The target is an XRE family transcriptional regulator from Bacilli, or possibly one domain of it.

Target sequence: MLRITLAAARVNVGMKQEEAAEALSAILGEKVTRQKVAYYEQHPDDTPIKFANAFSKIYNISRDNIFFNCESTLSYTIKNRREVS

Starting nanobody, numbered sequentially along the chain: QVQLQESGGGSVQAGGSLRLSCVASGSGVSIVSTDWYRQAPGKQRELVAGIDTYGDIDYGDFVKGRFTISRDNAKNTVYLQMDSLKPEDTAVYYCAAIGHSRGRYVGLYWGHGTQVTVSS

Co-folded model of the target and the binder:
């Protein structure tokens, strides 16, 4: 199964981290900062399920196609990180 | 631009049922997800149910099979059937939609909310 990083998913839909934070804040009903978005992009395995679901919705991609742990998508994740910030 | 109109809220006794409707209108935007949220006073907004363009559905943990989300594409309407209602379900229910255009995120749109009140 092909997976991409959180950062790649965001870029694919034309969003800056700040825009993603604003959309997440609205959906979750709590403040989400750009720094929080950056944190989950750097530490995908720390992403709570409610955030994973919200990312999936705003980026229009299944959670199954986003990398949230290191093991099963290593080869695909490395390629995507080189192509996207 | 997308406009969302909710309907179907009201008062019901515990154990009763309500059906909420969310009608989307507008042009130039593809709706990629439509969700129902609820917010009770003093609590954080929480997901009730959501449905995407592929028909994939998710529910909040508290739903436990009591609610069913569905979509009628011909009417641009998303429904939330709520059965076995409990006083704890009392909240304002909001319809929210995520819009894309040409593969890009363009906005998150909210309805005004509809009150659901469940009395014991």
């Amino acid at each position: 199964m092909l997976r991409i990083t959180l950062a790649a998913a965001r870029v694919n839909v034309g969003m800056k981290q700040e825009e993603a934070a604003e959309a997440l804040s609205a959906i979750l009903g709590e403040k989400v900062t750009r720094q929080k978005v950056a944190y989950y992009e750097q530490h995908p395995d720390d992403t709570p399920i409610k955030f994973a679901n919200a990312f999936s919705k705003i980026y229009n991609i299944s959670r199954d196609n986003i990398f949230f742990n290191c093991e099963s998508t290593l080869s695909y994740t490395i390629k995507n990180r080189r192509e996207v910030s | 631009q997308v406009q969302l109109q909710e309907s179907g809220g009201g008062s019901v006794q515990a154990g009763g049922s309500l059906r909420l409707s969310c009608v989307a209108s507008g042009s130039g935007v593809s709706i990629v997800s439509t969700d129902w949220y609820r917010q009770a006073p003093g609590k954080q907004r929480e997901l009730v149910a959501g449905i995407d363009t592929y028909g994939d559905i998710d529910y909040g943990d508290f739903v436990k099979g009591r609610f069913t989300i569905s979509r009628d594409n011909a009417k641009n309407t998303v429904y939330l059937q709520m059965d076995s209602l409990k006083p704890e379900d009392t909240a304002v229910y909001y319809c929210a939609a995520i819009g894309h255009s040409r593969g890009r995120y363009v906005g998150l749109y909210w309805g005004h909310g509809t009150q659901v009140t469940v009395s014991s």

All structures and changes in binding described here come from prediction, not measurement.

For binding to the target, S101R is predicted to be neutral. The binder's Ser101, in CDR3, has no stable contact with the target, and the longer, positively charged arginine finds none either. The starting design stays in place.

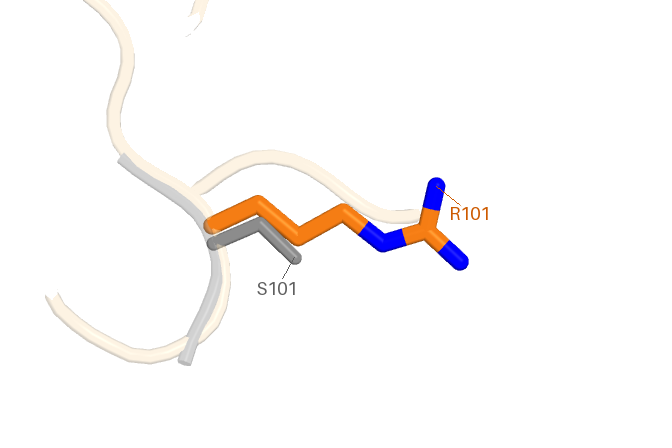
S101R, with the old side chain gray and the new one orange; target residues, blue in these close-ups, are too distant to appear here. The close-ups each come from a single predicted structure, whose polar contacts are dashed; some don't hold up in repeat predictions, and the text doesn't count them.

Status of I57T: predicted affinity retained from the best design so far. At binder position 57, in CDR2, neither isoleucine nor the smaller, more polar threonine engages the target consistently. The mutation is not carried forward.

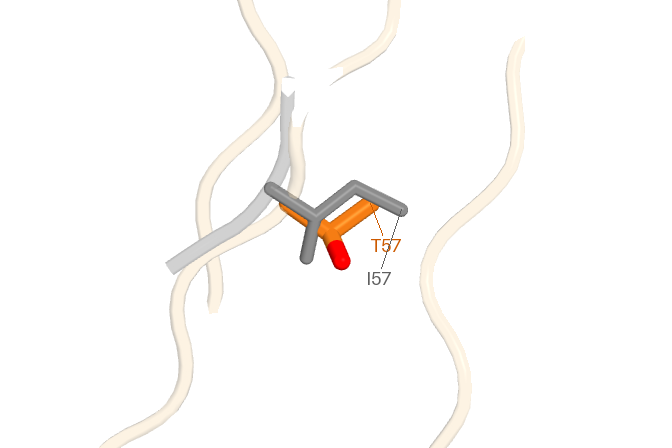
I57T, with no target residue near enough to be drawn.

Computed against the best design so far, R104F is strongly negative for binding. The binder's Arg104, in CDR3, rests against target Val13. Phenylalanine might seem a natural partner for valine, yet the variant cannot be placed on the target with confidence. A broad, rigid ring may fit poorly where a flexible chain can adapt.

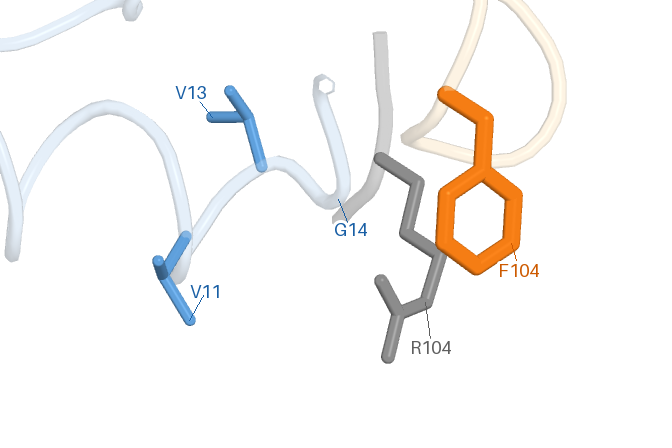
R104F beside target Val11, Val13 and Gly14.

D35E is predicted to make little difference to binding. The binder's Asp35, in CDR1, lies against target Lys57 and forms a salt bridge with it. Glutamate keeps both interactions, so the extra methylene appears to be tolerated without adding anything. Asp35 stays.

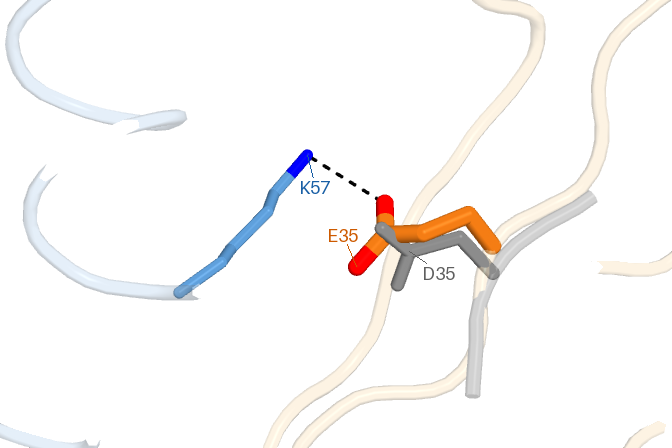
D35E beside target Lys57.

Status of G103D: predicted affinity sharply diminished versus the best design so far. The binder's Gly103, in CDR3, only grazes target Asn12 and Val13, but with aspartate the modelled complex becomes uncertain. Glycine can adopt backbone angles that other residues disfavor, so its role may be to shape the loop.

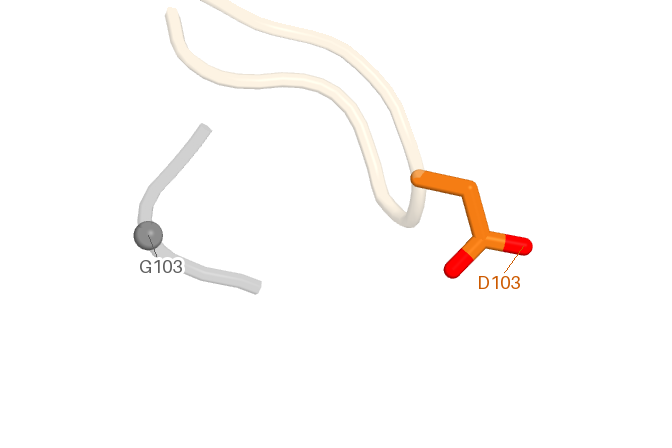
G103D laid onto the earlier design's pose, with no target residue close enough to show.

For H100D, the computed outcome is strongly negative for binding. The binder's His100, in CDR3, contacts target Val13 and hydrogen bonds to the backbone of target Ile58. Aspartate leaves no reliable binding pose. It is shorter, lacks the ring and cannot donate a hydrogen bond when ionized, which probably makes it a poor fit for this partly nonpolar site.

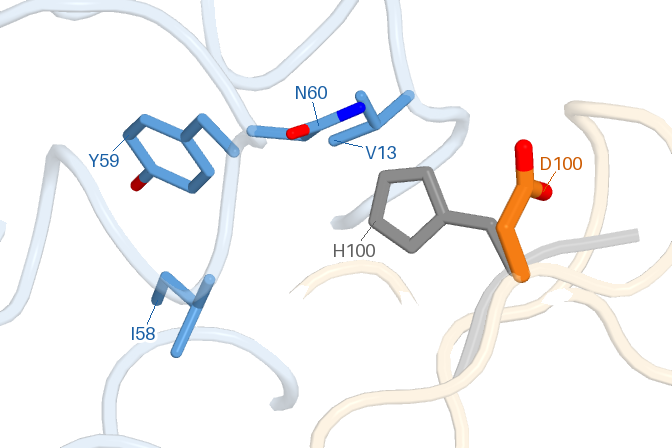
H100D laid onto the earlier design's pose, near target Val13, Ile58, Tyr59 and Asn60.

For binding to the target, D56E/G103S/V106L is predicted to be highly detrimental. The binder's Asp56 in CDR2 and Val106 in CDR3 have no lasting target contacts beforehand, and its Gly103 is marginal. The variant has no dependable pose. Replacing the glycine is a plausible cause, given G103D, but the three mutations are not separated here. None is kept.

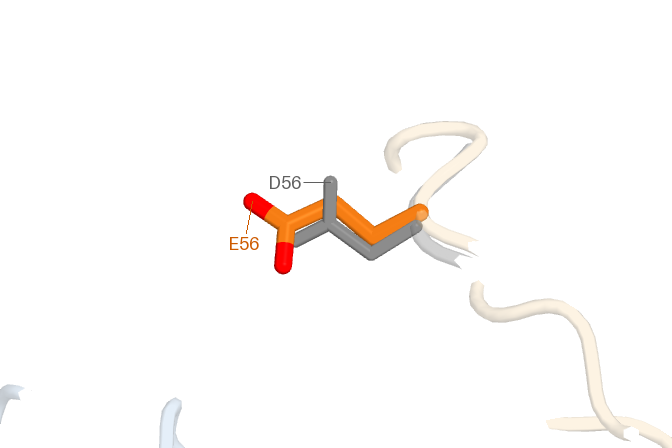
D56E from the triple variant, laid onto the earlier design's pose, with no target residue in range.

Status of D35W: predicted affinity greatly improved over the best design so far. The binder gives up the Asp35 salt bridge, but the indole still lies against target Lys57 and also reaches the helical target residues Ile27 and Ala54. Covering this nonpolar surface, including the lysine's hydrocarbon stem, seems to be worth more than the charge pair.

The surroundings adjust too. Binder Ser33 gains a hydrogen bond to the backbone of target Lys57, and binder Asp52 comes into contact with the same residue. Binder Ile98 loses touch with that lysine, as does binder Leu108 with target Ala26. D35W is carried forward.

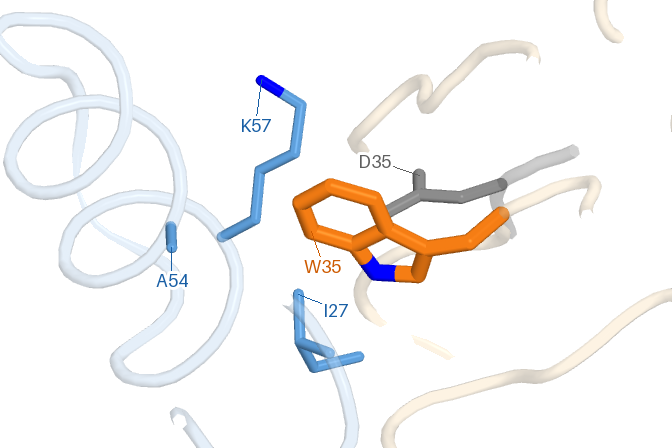
D35W with target Ile27, Ala54 and Lys57.

Computed against the Trp35 design, D56E/I98V/V106L is positive for binding. Binder Asp56 only brushes target Lys57 and Ser62, whereas Glu56 settles against target Ser62 and Arg63. It hydrogen bonds to Ser62 and to the Arg63 backbone, forms a salt bridge with Arg63, and bonds to target Lys57 through its own backbone. It also comes close to the like charge of target Asp64.

In the binder's CDR3, the smaller Val98 keeps target Ile58 but loses target Ile27, and Leu106 remains uninvolved. Binder Asp58 gains a salt bridge with target Arg63, and binder Tyr105 gains contact with target Ile58. Glutamate's longer reach is an attractive explanation, though no variant isolates it. All three mutations are carried forward. The reappearance of D56E and V106L, albeit in a new background, adds to the suspicion that G103S caused the earlier loss.

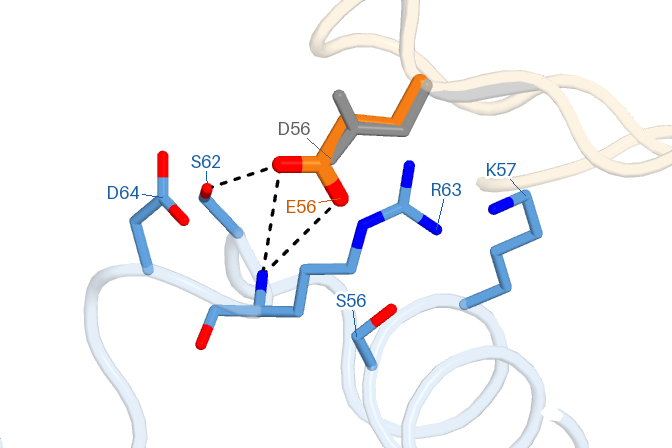
D56E among target Ser56, Lys57, Ser62, Arg63 and Asp64.

G103L is predicted to be highly detrimental to binding. The light contact of binder Gly103 with target Asn12 and Val13 gives way to an unresolved pose. Acidic, small polar and hydrophobic replacements have now all appeared in much poorer variants, suggesting that the loop needs glycine's flexibility or its lack of a side chain.

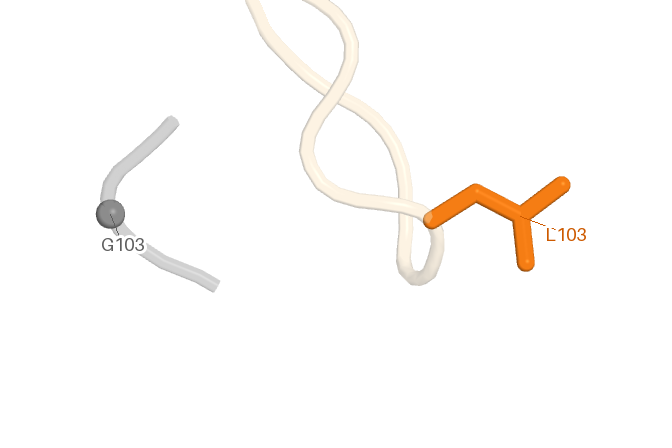
G103L laid onto the earlier design's pose, with no target residue nearby to draw.

Status of Y54E: predicted affinity diminished versus the best design so far. The binder's Tyr54, in CDR2, lies along the target loop at Asn60, Ile61 and Ser62 and hydrogen bonds to the Asn60 backbone. Glutamate merely skims Ser62. Binder Asp52 also loses a salt bridge with target Lys57, while binder Glu56 loses its close fit against target Ser62 and its bond to the target Arg63 backbone. The tyrosine appears to steady its neighbors, and it is retained.

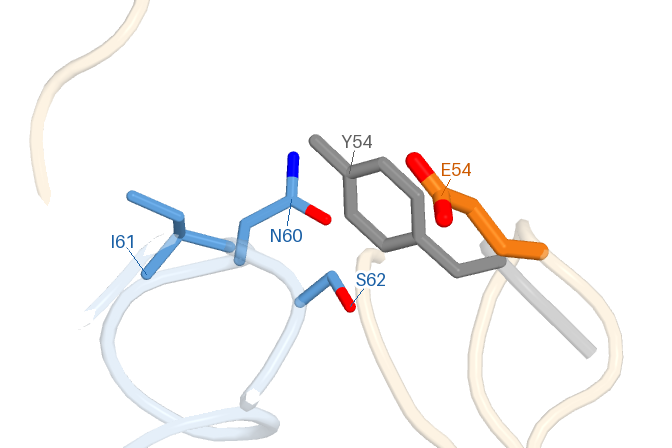
Y54E beside target Asn60, Ile61 and Ser62.

For Y54W/I57E/Y105F, the computed outcome is negative for binding. Binder Trp54 still meets target Ile61 and Ser62 but loses target Asn60, including the hydrogen bond. Binder Glu57 has no stable partner, where isoleucine lightly touched target Lys57 and Arg63. In CDR3, binder Phe105 preserves the backbone-to-backbone bond with target Val13 and contact with target Val13, Met15 and Ile58, but not Ala23.

Binder Glu56 again loses its hold on target Ser62 and the Arg63 backbone. The resemblance to Y54E points toward position 54, although the other mutations may contribute. None is kept.

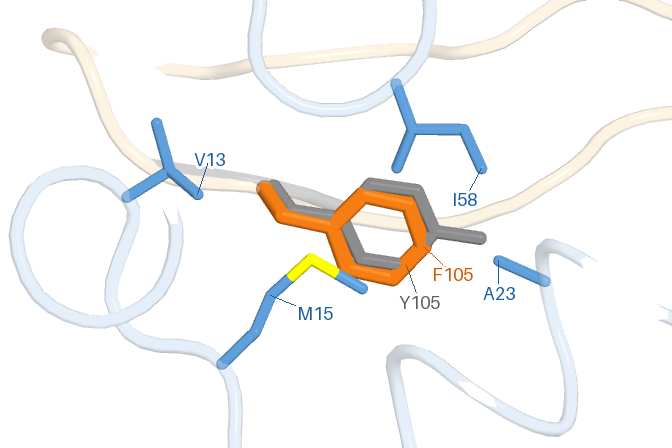
Y105F with target Val13, Met15, Ala23 and Ile58.

For binding to the target, S33K is expected to be highly detrimental. The binder's Ser33, in CDR1, sits against target Lys57 and hydrogen bonds to its backbone. With lysine, no convincing complex emerges. A long side chain probably crowds this site, and it would bring a positive charge near the target's own.

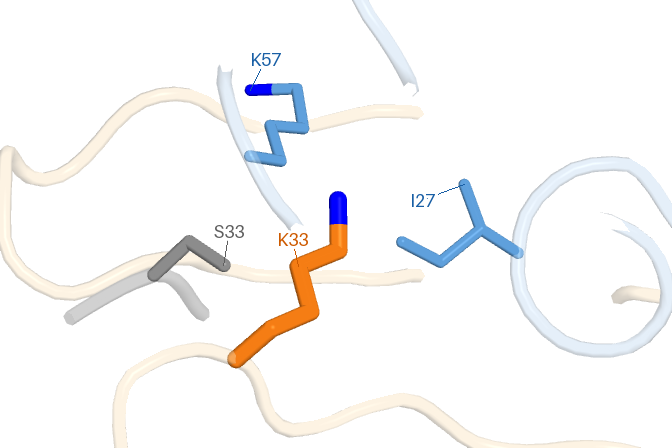
S33K near target Ile27 and Lys57.

Status of W35F: predicted affinity improved over the best design so far. At this stage binder Trp35 contacts target Ile27 and Lys57, and phenylalanine contacts the same residues. The contacts therefore do not explain the gain, though the smaller ring may fit more comfortably. Phe35 is carried forward.

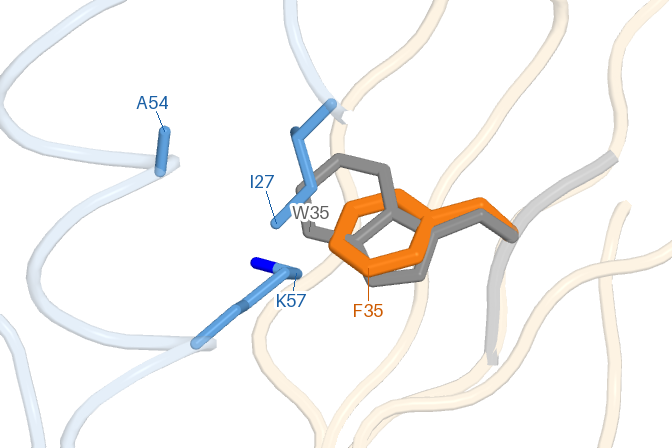
W35F with target Ile27, Ala54 and Lys57.

Computed against the Phe35 design, R104L is flat for binding. Leucine at binder position 104 leans on target Val13 just as arginine does, so the positive charge seems dispensable. Together with R104F, this suggests that shape matters, with an aliphatic chain accepted where the aromatic ring was not. Arg104 stays.

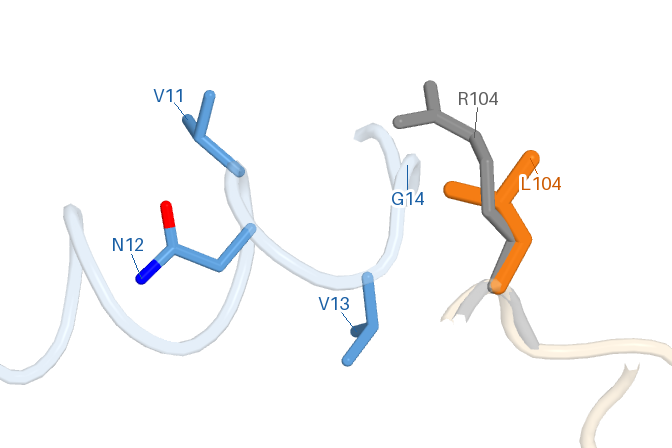
R104L beside target Val11, Asn12, Val13 and Gly14.

F35I/T53S/Y54S is predicted to be highly detrimental to binding. Binder Ile35 keeps target Ile27 but no longer reaches target Lys57. In CDR2, binder Ser53 preserves threonine's hydrogen bond to target Asn60, while binder Ser54 loses the tyrosine's whole footprint. Binder Glu56 once more slips from target Ser62 and the Arg63 backbone.

The binder's framework residue Tyr37 gains contact with target Ala26 and Gly29 and a bond to the Ala26 backbone, hinting at a shifted pose. Removing both aromatic rings is the likely cost, but their shares cannot be separated. The variant is set aside.

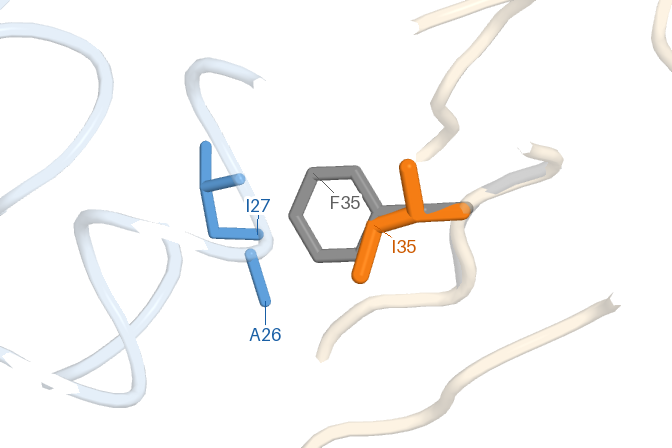
F35I near target Ala26 and Ile27, with the old binder laid onto the new pose.

Status of D52E: predicted affinity sharply diminished versus the best design so far. The binder's Asp52, in CDR2, forms a salt bridge with target Lys57. Glutamate still touches the lysine but loses the bridge. Binder Glu56 also loses its backbone hydrogen bond to that lysine and gains a bond to target Ser56. The extra length probably misplaces the carboxylate and disturbs the loop, so Asp52 stays.

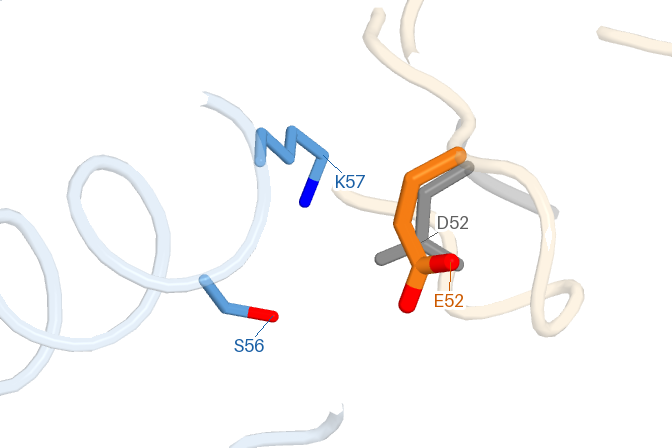
D52E beside target Ser56 and Lys57.

The best design overall carries D35F/D56E/I98V/V106L. Its modelled interface is confident, and it is predicted to bind far better than the starting nanobody.

Final sequence: QVQLQESGGGSVQAGGSLRLSCVASGSGVSIVSTFWYRQAPGKQRELVAGIDTYGEIDYGDFVKGRFTISRDNAKNTVYLQMDSLKPEDTAVYYCAAVGHSRGRYLGLYWGHGTQVTVSS

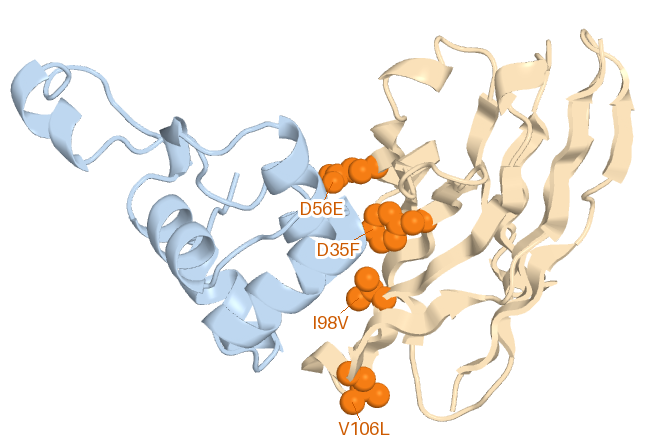
The final complex, with the target pale blue, the binder pale orange and side chains that differ from the start shown as orange spheres.

The predictions favor a binder that surrounds target Lys57 with complementary chemistry. At binder position 35, an aromatic ring spanning that lysine and target Ile27 does better than an acid, with phenylalanine ahead of tryptophan. Binder Ser33 supplies a compact hydrogen-bonding group for the lysine's backbone, while binder Asp52 and Asp58 pair with its charge. Along the target loop from Asn60 to Arg63, the favored design uses binder Thr53 for a hydrogen bond, Tyr54 for both ring contact and a hydrogen bond, and Glu56 to reach the arginine, although Glu56 was only tested alongside other mutations.

On the CDR3 side, the predictions favor keeping binder His100 and Tyr105 against target Val13 and Ile58, glycine at binder position 103, and arginine or leucine at 104. Binder Tyr37 and Leu108 also cover target Ile27, but were never varied. The single mutations at binder positions 57 and 101 offer little. The predictions argue against lysine at binder position 33, a longer acid at 52, replacing the tyrosine at 54, aspartate at 100, adding a side chain at 103 and phenylalanine at 104.